Design review of a minibinder against an Aureimonas PemK/MazF toxin

The starting design was a 69-residue minibinder that lay with one strand and one helix against its target, a PemK/MazF family toxin from a type II toxin-antitoxin system of Aureimonas. All structures and binding outcomes here are computational estimates, and none has been measured.

Target sequence: MLTAISSATLLRRSPSGTAKRTRRATPIFRRGDIVRVPFPFVETNRTRNRPGLVVSNGTTSSRFGLLWVVMITGAGHEPWPEDVDVGPSHADFGLAIPSRIRVAKIAAISASQASLVGQIDKTILDAVMKRVRAIVGLD

Starting binder: MRKFLEIKLVGRKENSDTGTELEFTFLAFSPDELEVMREALRQAFELIKNSGYTTITMTVSENEEEDDE

Predicted complex (target, then binder):
């Protein structure tokens, strides 16, 4: 008997106008978005913005402000076994150079640190998601 | 100058000649992001615990960009 109340609260917004500062637009990213996120250089104490593919669902972002991002690298680097090639349409997705999606290299970061670059197509996203599930043991 | 906390988890399966390694990198750039990082770690440990990895290495570093002063 625990379903009686939820629908009334779906539209709450709470204390929106009272003080001020109610809100800054929370970035909304979806699985399949290509983003830039700050990421450390190897063995340095600096970051630079690197492209990555959002694989988390929107609920994780909206509830926790958290993105799970698979890092993207240039196709000229040594391939890893689980890499997914982006293919010749990389520019259509917002990637300036030929690229690989490095499924075994995953970042977790606040959605507030990311900016939208583009979107991957459905076919490539499906291939990536299949490999993500396999590498983390959910297949 | 940007300070951040980095946690890196690397999982590896024993006797794998595939070289399969899974790298998680967790970043927090302010104290407000530590709650996000905690949830990310919770999710990652749930995945790793059921994934069949036999060796897990965790590195924690607190990084600061040196100013050019």
């Amino acid at each position: 008997m625990l379903t009686a109340i939820s629908s009334a609260t779906l539209l709450r917004r709470s204390p929106s106008g009272t003080a001020k500062r109610t809100r800054r637009a929370t970035p909304i990213f979806r699985r399949g978005d290509i983003v830039r996120v700050p990421f450390p250089f190897v063995e340095t104490n600096r970051t630079r913005n690197r492209p990555g593919l959002v694989v988390s669902n929107g609920t994780t972002s909206s509830r926790f402000g958290l993105l799970w991002v698979v890092m993207i690298t240039g196709a000229g680097h040594e391939p890893w076994p689980e890499d997914v090639d982006v293919g010749p349409s990389h520019a259509d997705f917002g990637l300036a150079i030929p690229s690989r999606i490095r499924v075994a290299k995953i970042a977790a970061i606040s959605a507030s640190q990311a900016s939208l670059v583009g979107q991957i197509d459905k076919t490539i996203l499906d291939a990536v998601m299949k490999r993500v599930r396999a590498i983390v043991g959910l297949d | 100058m940007r300070k951040f906390l980095e946690i890196k988890l690397v999982g590896r399966k024993e006797n794998s000649d595939t070289g399969t390694e899974l790298e998680f990198t967790f970043l927090a750039f302010s104290p407000d992001e530590l709650e996000v990082m905690r949830e990310a770690l919770r999710q990652a440990f749930e995945l790793i615990k059921n994934s069949g990895y036999t060796t897990i290495t965790m590195t924690v570093s607190e990084n600061e960009e040196e100013d050019d002063e």

The binder's second strand paired with the target through backbone hydrogen bonds from Glu23, Thr25 and Leu27 to target Ala104, Ile106 and Ala108. Binder Phe24 and Phe26 met target Trp68, as did Ala40 and Gln43 from the binder's helix, which also covered target Phe64 and Leu66. Around this center, binder Arg2 and Glu33 hydrogen-bonded to target Gln113, and binder Tyr53 to the backbone of target Ile135. Each mutant was made from the running best and compared with it.

The first mutant combined F24Y and E39A, and computed binding went down sharply. Binder Phe24 had rested against target Trp68 and Ile106, and binder Glu39 against target Phe64. The mutant could not be placed reliably. A hydroxyl may be costly to bury among nonpolar side chains, but shortening Glu39 could also have mattered.

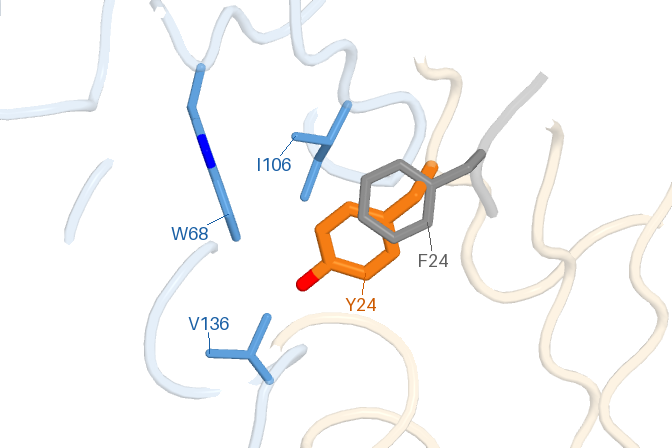
F24Y near target Trp68, Ile106 and Val136, with the old side chain gray, the new one orange and target residues blue. Each close-up shows one of several predicted models, with close polar atoms joined by dashes; only those that persist from model to model count as bonds in the text.

F4I, F24Y and Q43L together were computed to be strongly unfavorable, with no dependable bound model. Binder Phe4 had touched target Thr47, and leucine could not supply the hydrogen bond from binder Gln43 to target Trp68. The recurrence of F24Y cast suspicion on tyrosine, although it was never tested alone.

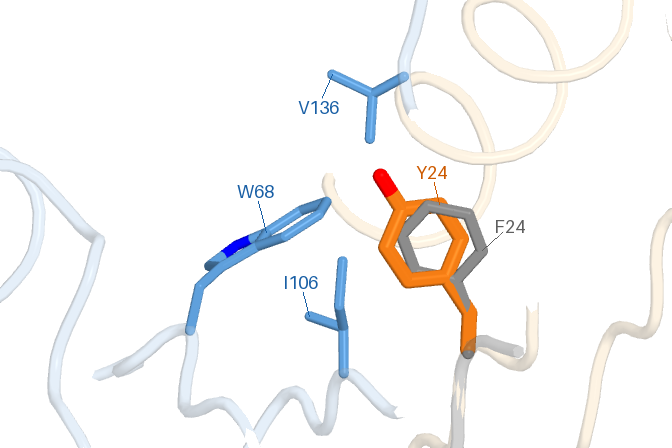
F24Y with target Trp68, Ile106 and Val136.

Pairing A40I with Y53F was expected to reduce affinity greatly. Binder Ala40 had fitted against target Leu66 and Trp68, where a branched isoleucine might crowd the helix, and Y53F removed the hydroxyl bonded to target Ile135. No trustworthy pose emerged to separate these effects.

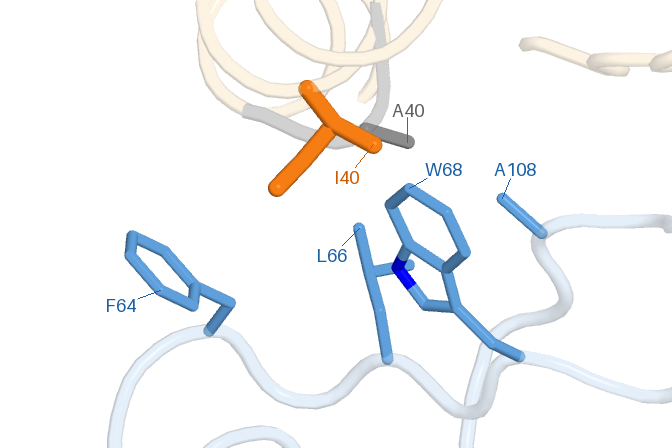
A40I among target Phe64, Leu66, Trp68 and Ala108.

With R2P, E23R and F26N, computed binding fell steeply and the binder's placement became uncertain. Proline could not reproduce binder Arg2's side-chain chemistry near target Gln113, and position 23 belonged to the paired strand. Asparagine also put a small polar group where binder Phe26 had covered target Trp68 and Ala108. Any of these could have contributed.

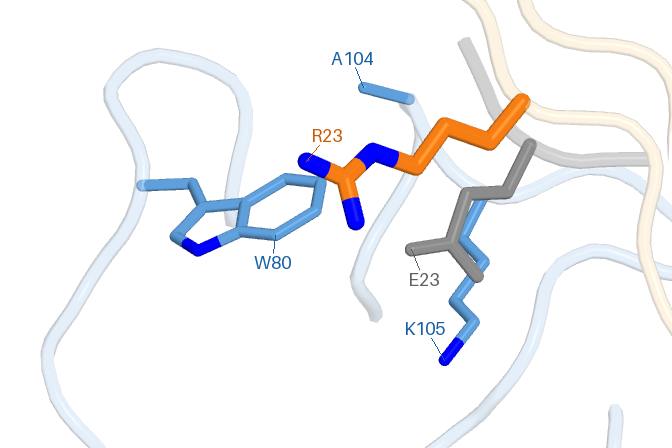
E23R beside target Trp80, Ala104 and Lys105.

F24M alone was computed to be favorable and became the running best. Binder Met24 kept the contact with target Trp68 but gave up target Ile106, while binder Glu65 gained packing and a hydrogen bond to the backbone of target Thr47. A flexible, nonpolar methionine may settle beside the tryptophan more easily than a rigid ring.

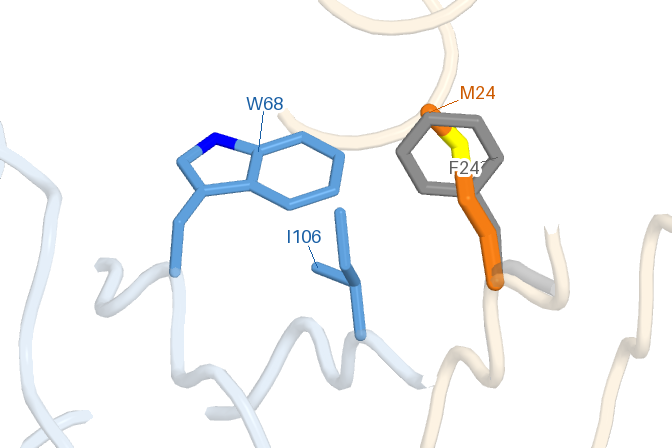
F24M next to target Trp68 and Ile106.

T25F left computed binding about the same and was not retained. The binder's new ring stayed on target Phe39 and traded target Pro40 for Lys105 and Ala107, with the strand pairing intact. Binder Leu27 also reached target Phe39, but binder Glu65 lost its bond to the target backbone, so gains and losses may have cancelled.

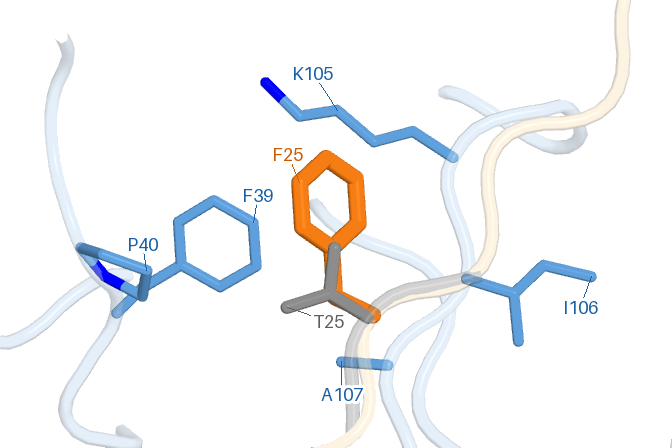
T25F with target Phe39, Pro40, Lys105, Ile106 and Ala107.

A mutant carrying F4M, F29P and E65D was expected to reduce affinity severely, and it gave no reliable complex. All three original residues had touched target Thr47, and binder Phe29 also met target Pro38, Ile109 and Gln113. Removing two rings and shortening the acid plausibly stripped this patch of its packing.

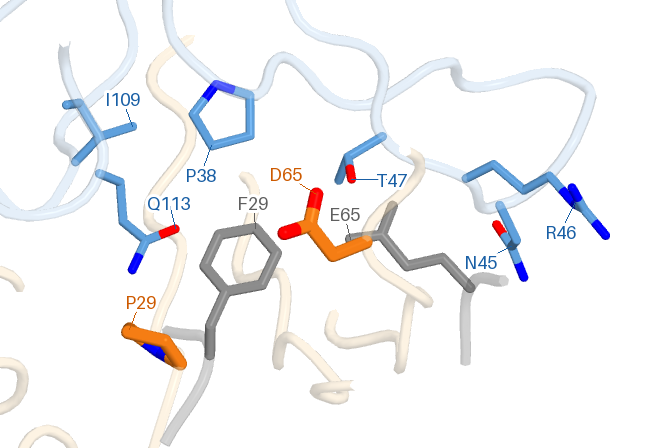
F29P and E65D near target Pro38, Asn45, Arg46, Thr47, Ile109 and Gln113.

Computed binding also dropped far with F4L, E33Y and L47Y. Binder Glu33 had hydrogen-bonded to target Gln113, while binder Phe4 and Leu47 had met target Thr47 and Leu138, respectively. The bulky tyrosines may not have fitted, though the pose was too uncertain to tell.

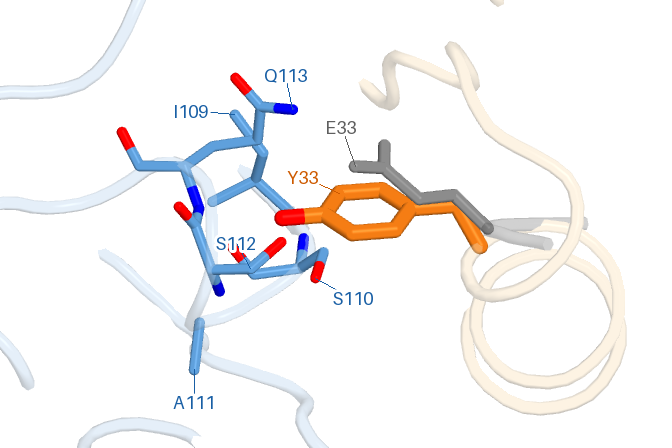
E33Y, laid onto the earlier design's pose, beside target Ser110, Ser112 and Gln113.

The single replacement A44P was computed to be highly unfavorable. Binder Ala44 had touched target Trp68 from within the helix, and no credible pose remained. Proline lacks the amide hydrogen that a helix uses, so it probably distorted this part of the binder.

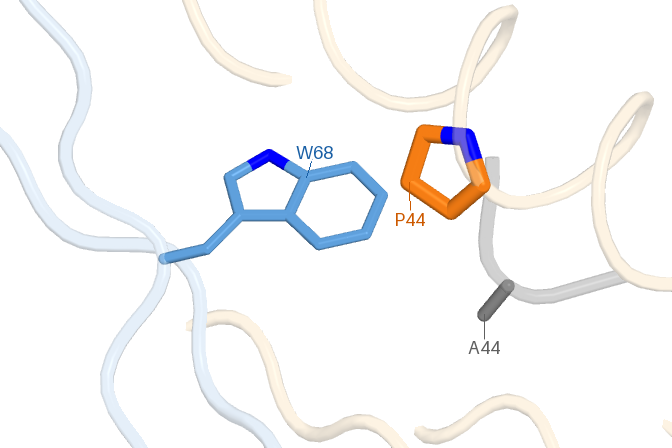
A44P beside target Trp68.

With T20N and N63G, computed binding went up, and both were carried forward. Binder position 20 lost its hydrogen bond to target Glu82, position 63 now only grazed target Asn45, and binder Phe29 left target Thr47 and Ile109. However, binder Glu64 formed a backbone-to-backbone hydrogen bond with target Asn45. Glycine's flexibility may have allowed this, but neither replacement was isolated.

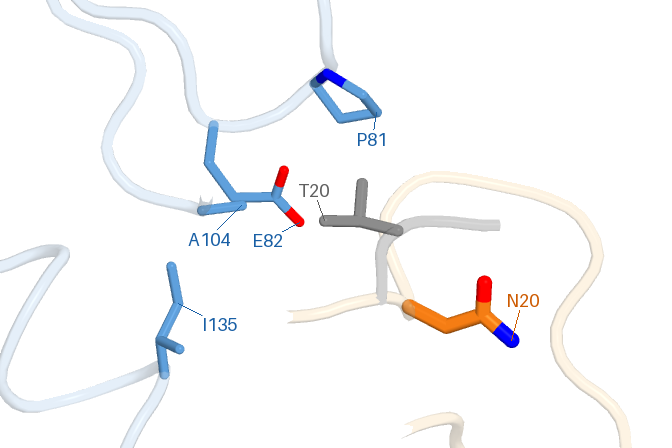
T20N near target Pro81, Glu82, Ala104 and Ile135.

E23Q, F29Y and E39D had little net effect on expected affinity and were set aside. Binder Gln23 preserved the strand's backbone bonds, and Tyr29 still met target Pro38 and Gln113. The shorter Asp39 lost target Phe64, and binder Val36 lost its packing, perhaps offset by new contacts from binder Met24 and Leu27.

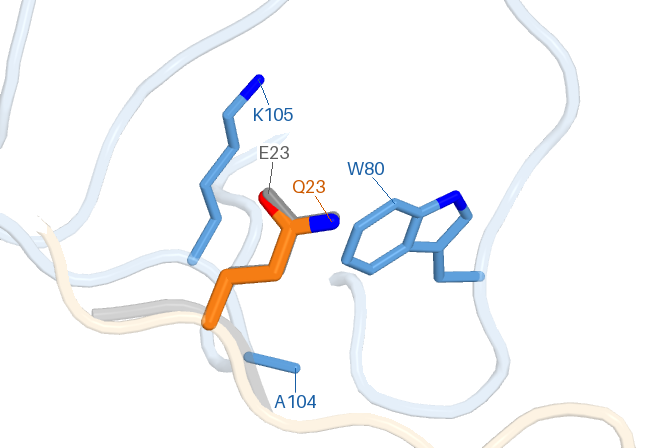
E23Q beside target Trp80, Ala104 and Lys105.

T25F, tried on the updated running best, was again computed to be neutral. The ring kept target Phe39 and exchanged target Pro40 for Lys105, while binder Phe29 regained target Thr47 and Ile109. These extra contacts brought no clear benefit, and threonine stayed.

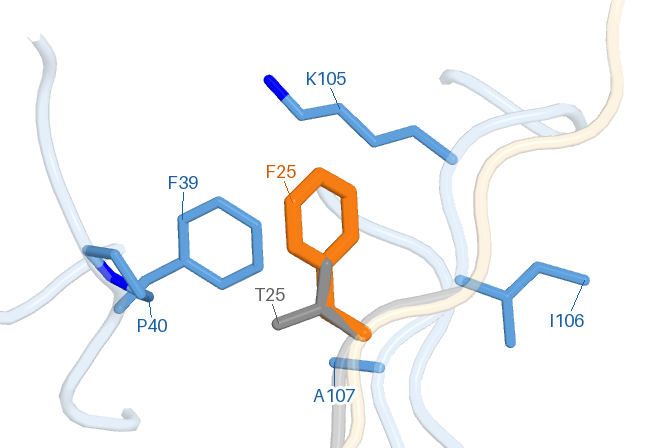
T25F among target Phe39, Pro40, Lys105, Ile106 and Ala107.

Combining T25Y, A40L and S51V sent computed binding far down. Binder Tyr25 sat much as phenylalanine had, and Val51 kept serine's contact with target Val136. Binder Leu40 reached target Trp68 as well as Leu66, but binder Glu33, Val36 and Glu39 each lost packing. The larger residue may have propped the helix away, which would also fit the mutant containing A40I.

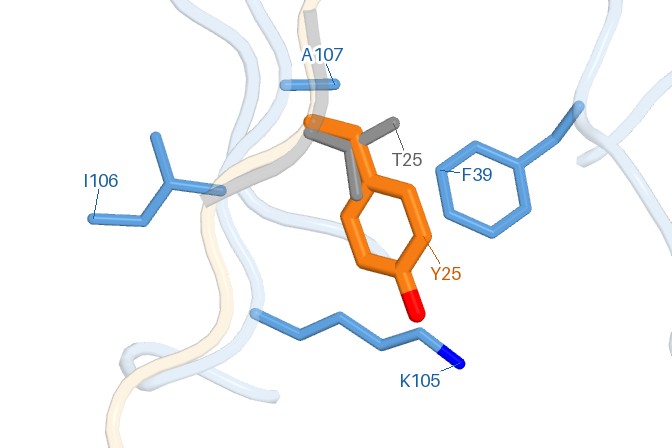
T25Y, with the old binder laid onto the new pose, near target Phe39, Lys105, Ile106 and Ala107.

T25F with A40G left computed binding essentially level, so the running best stood. Binder Phe25 behaved as before, and Gly40 only brushed target Leu66 and Trp68. Since T25F alone was neutral, losing alanine's methyl group apparently cost little.

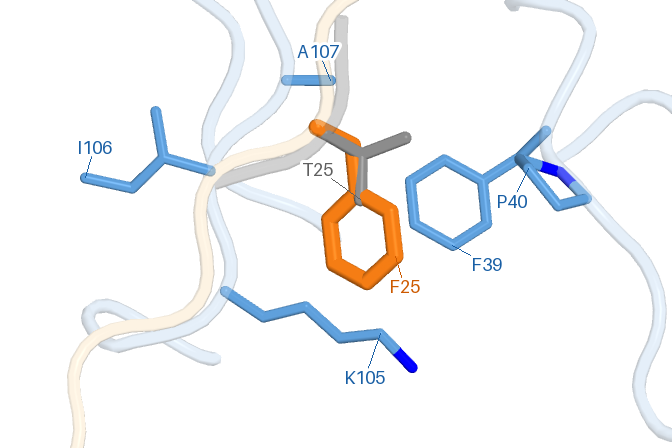
T25F beside target Phe39, Pro40, Lys105, Ile106 and Ala107.

F26M, A44E and E62Q were computed to be very unfavorable, leaving no well-defined pose. Binder Phe26 and Ala44 had both lain against target Trp68, whereas binder Glu62 scarcely reached target Asn45. Losing a ring or adding a charge beside the tryptophan seemed the likelier causes.

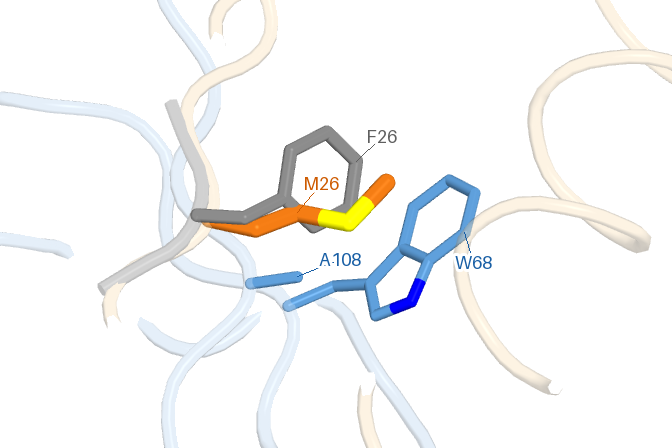
F26M with target Trp68 and Ala108.

Y53Q was expected to reduce affinity. In this binder loop, glutamine lost tyrosine's hydrogen bond to the backbone of target Ile135 and made only marginal contact. This mutant alone could not distinguish loss of the bond from loss of the ring.

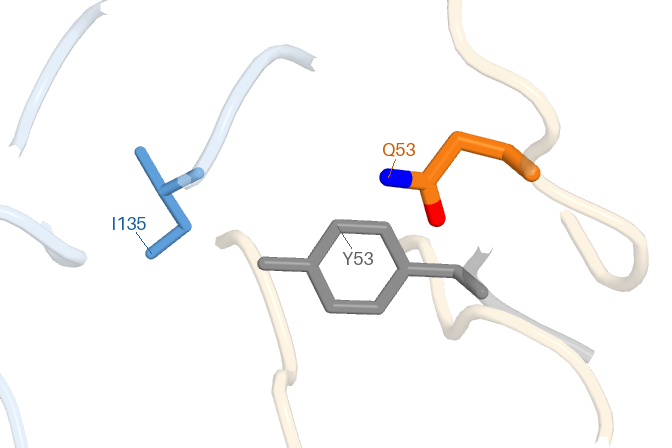
Y53Q near target Ile135.

K8R, E21R and Y53F together were expected to enhance affinity and became the running best. Binder Arg8, like the lysine, had no lasting target contact, and position 21 still only skimmed target Ala104. Binder Phe53 lost the bond to target Ile135, suggesting that Y53Q had suffered more from losing the ring. Elsewhere, binder Glu23 gained target Trp80 and binder Phe29 regained target Thr47. The contacts did not reveal which replacement helped.

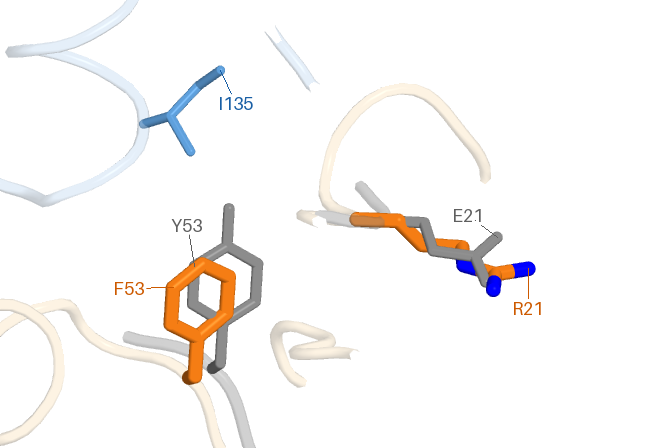
E21R and Y53F with target Ile135.

With A44S, computed binding went down. Both alanine and serine lay at the limit of contact with target Trp68, so local packing did not explain it. Binder Leu27 and Met37 gained contacts while Phe29, Glu33 and Val36 lost some. Serine favors helices less than alanine does, so it may have unsettled the helix, more mildly than proline.

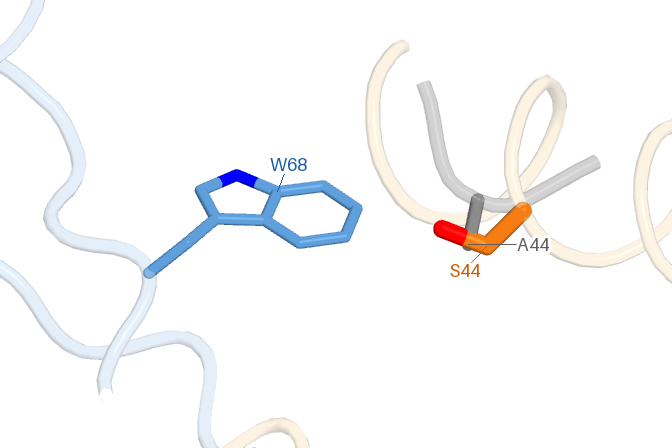
A44S beside target Trp68.

The best design overall carried K8R, T20N, E21R, F24M, Y53F and N63G, and its computed binding was far above that of the start, with a confidently predicted interface.

Final binder: MRKFLEIRLVGRKENSDTGNRLEMTFLAFSPDELEVMREALRQAFELIKNSGFTTITMTVSEGEEEDDE

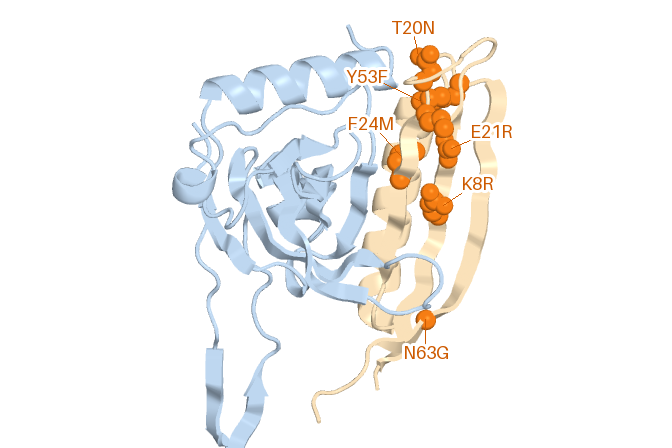
The final complex, with the target pale blue, the binder pale orange and side chains that differ from the start as orange spheres.

The predictions favored a binder whose positions 23, 25 and 27 paired by backbone with target Ala104, Ile106 and Ala108. Side chains had some latitude there, with glutamine tolerated at 23 and phenylalanine at 25. Nonpolar packing surrounded the pairing: binder Leu22 on target Ile106 and Ile135, binder Leu27 on target Pro40 and Ile109, and binder Met24 and Phe26 on target Trp68. In the binder's helix, the favored designs had a small residue at 40, alanine at 44, Gln43 bonded to target Trp68, and Glu33 bonded to target Gln113. At the edges, the best design kept rings at binder positions 4, 29 and 53, a backbone bond from Glu64 to target Asn45, and a salt bridge from binder Glu66 to target Arg46.

The clearest things to avoid, from single replacements, were proline or serine at binder position 44 and glutamine at 53. The predictions also disfavored mutants with tyrosine at 24, bulk at 40, or no ring at 4, 26 or 29, although those changes were only seen in combination with others.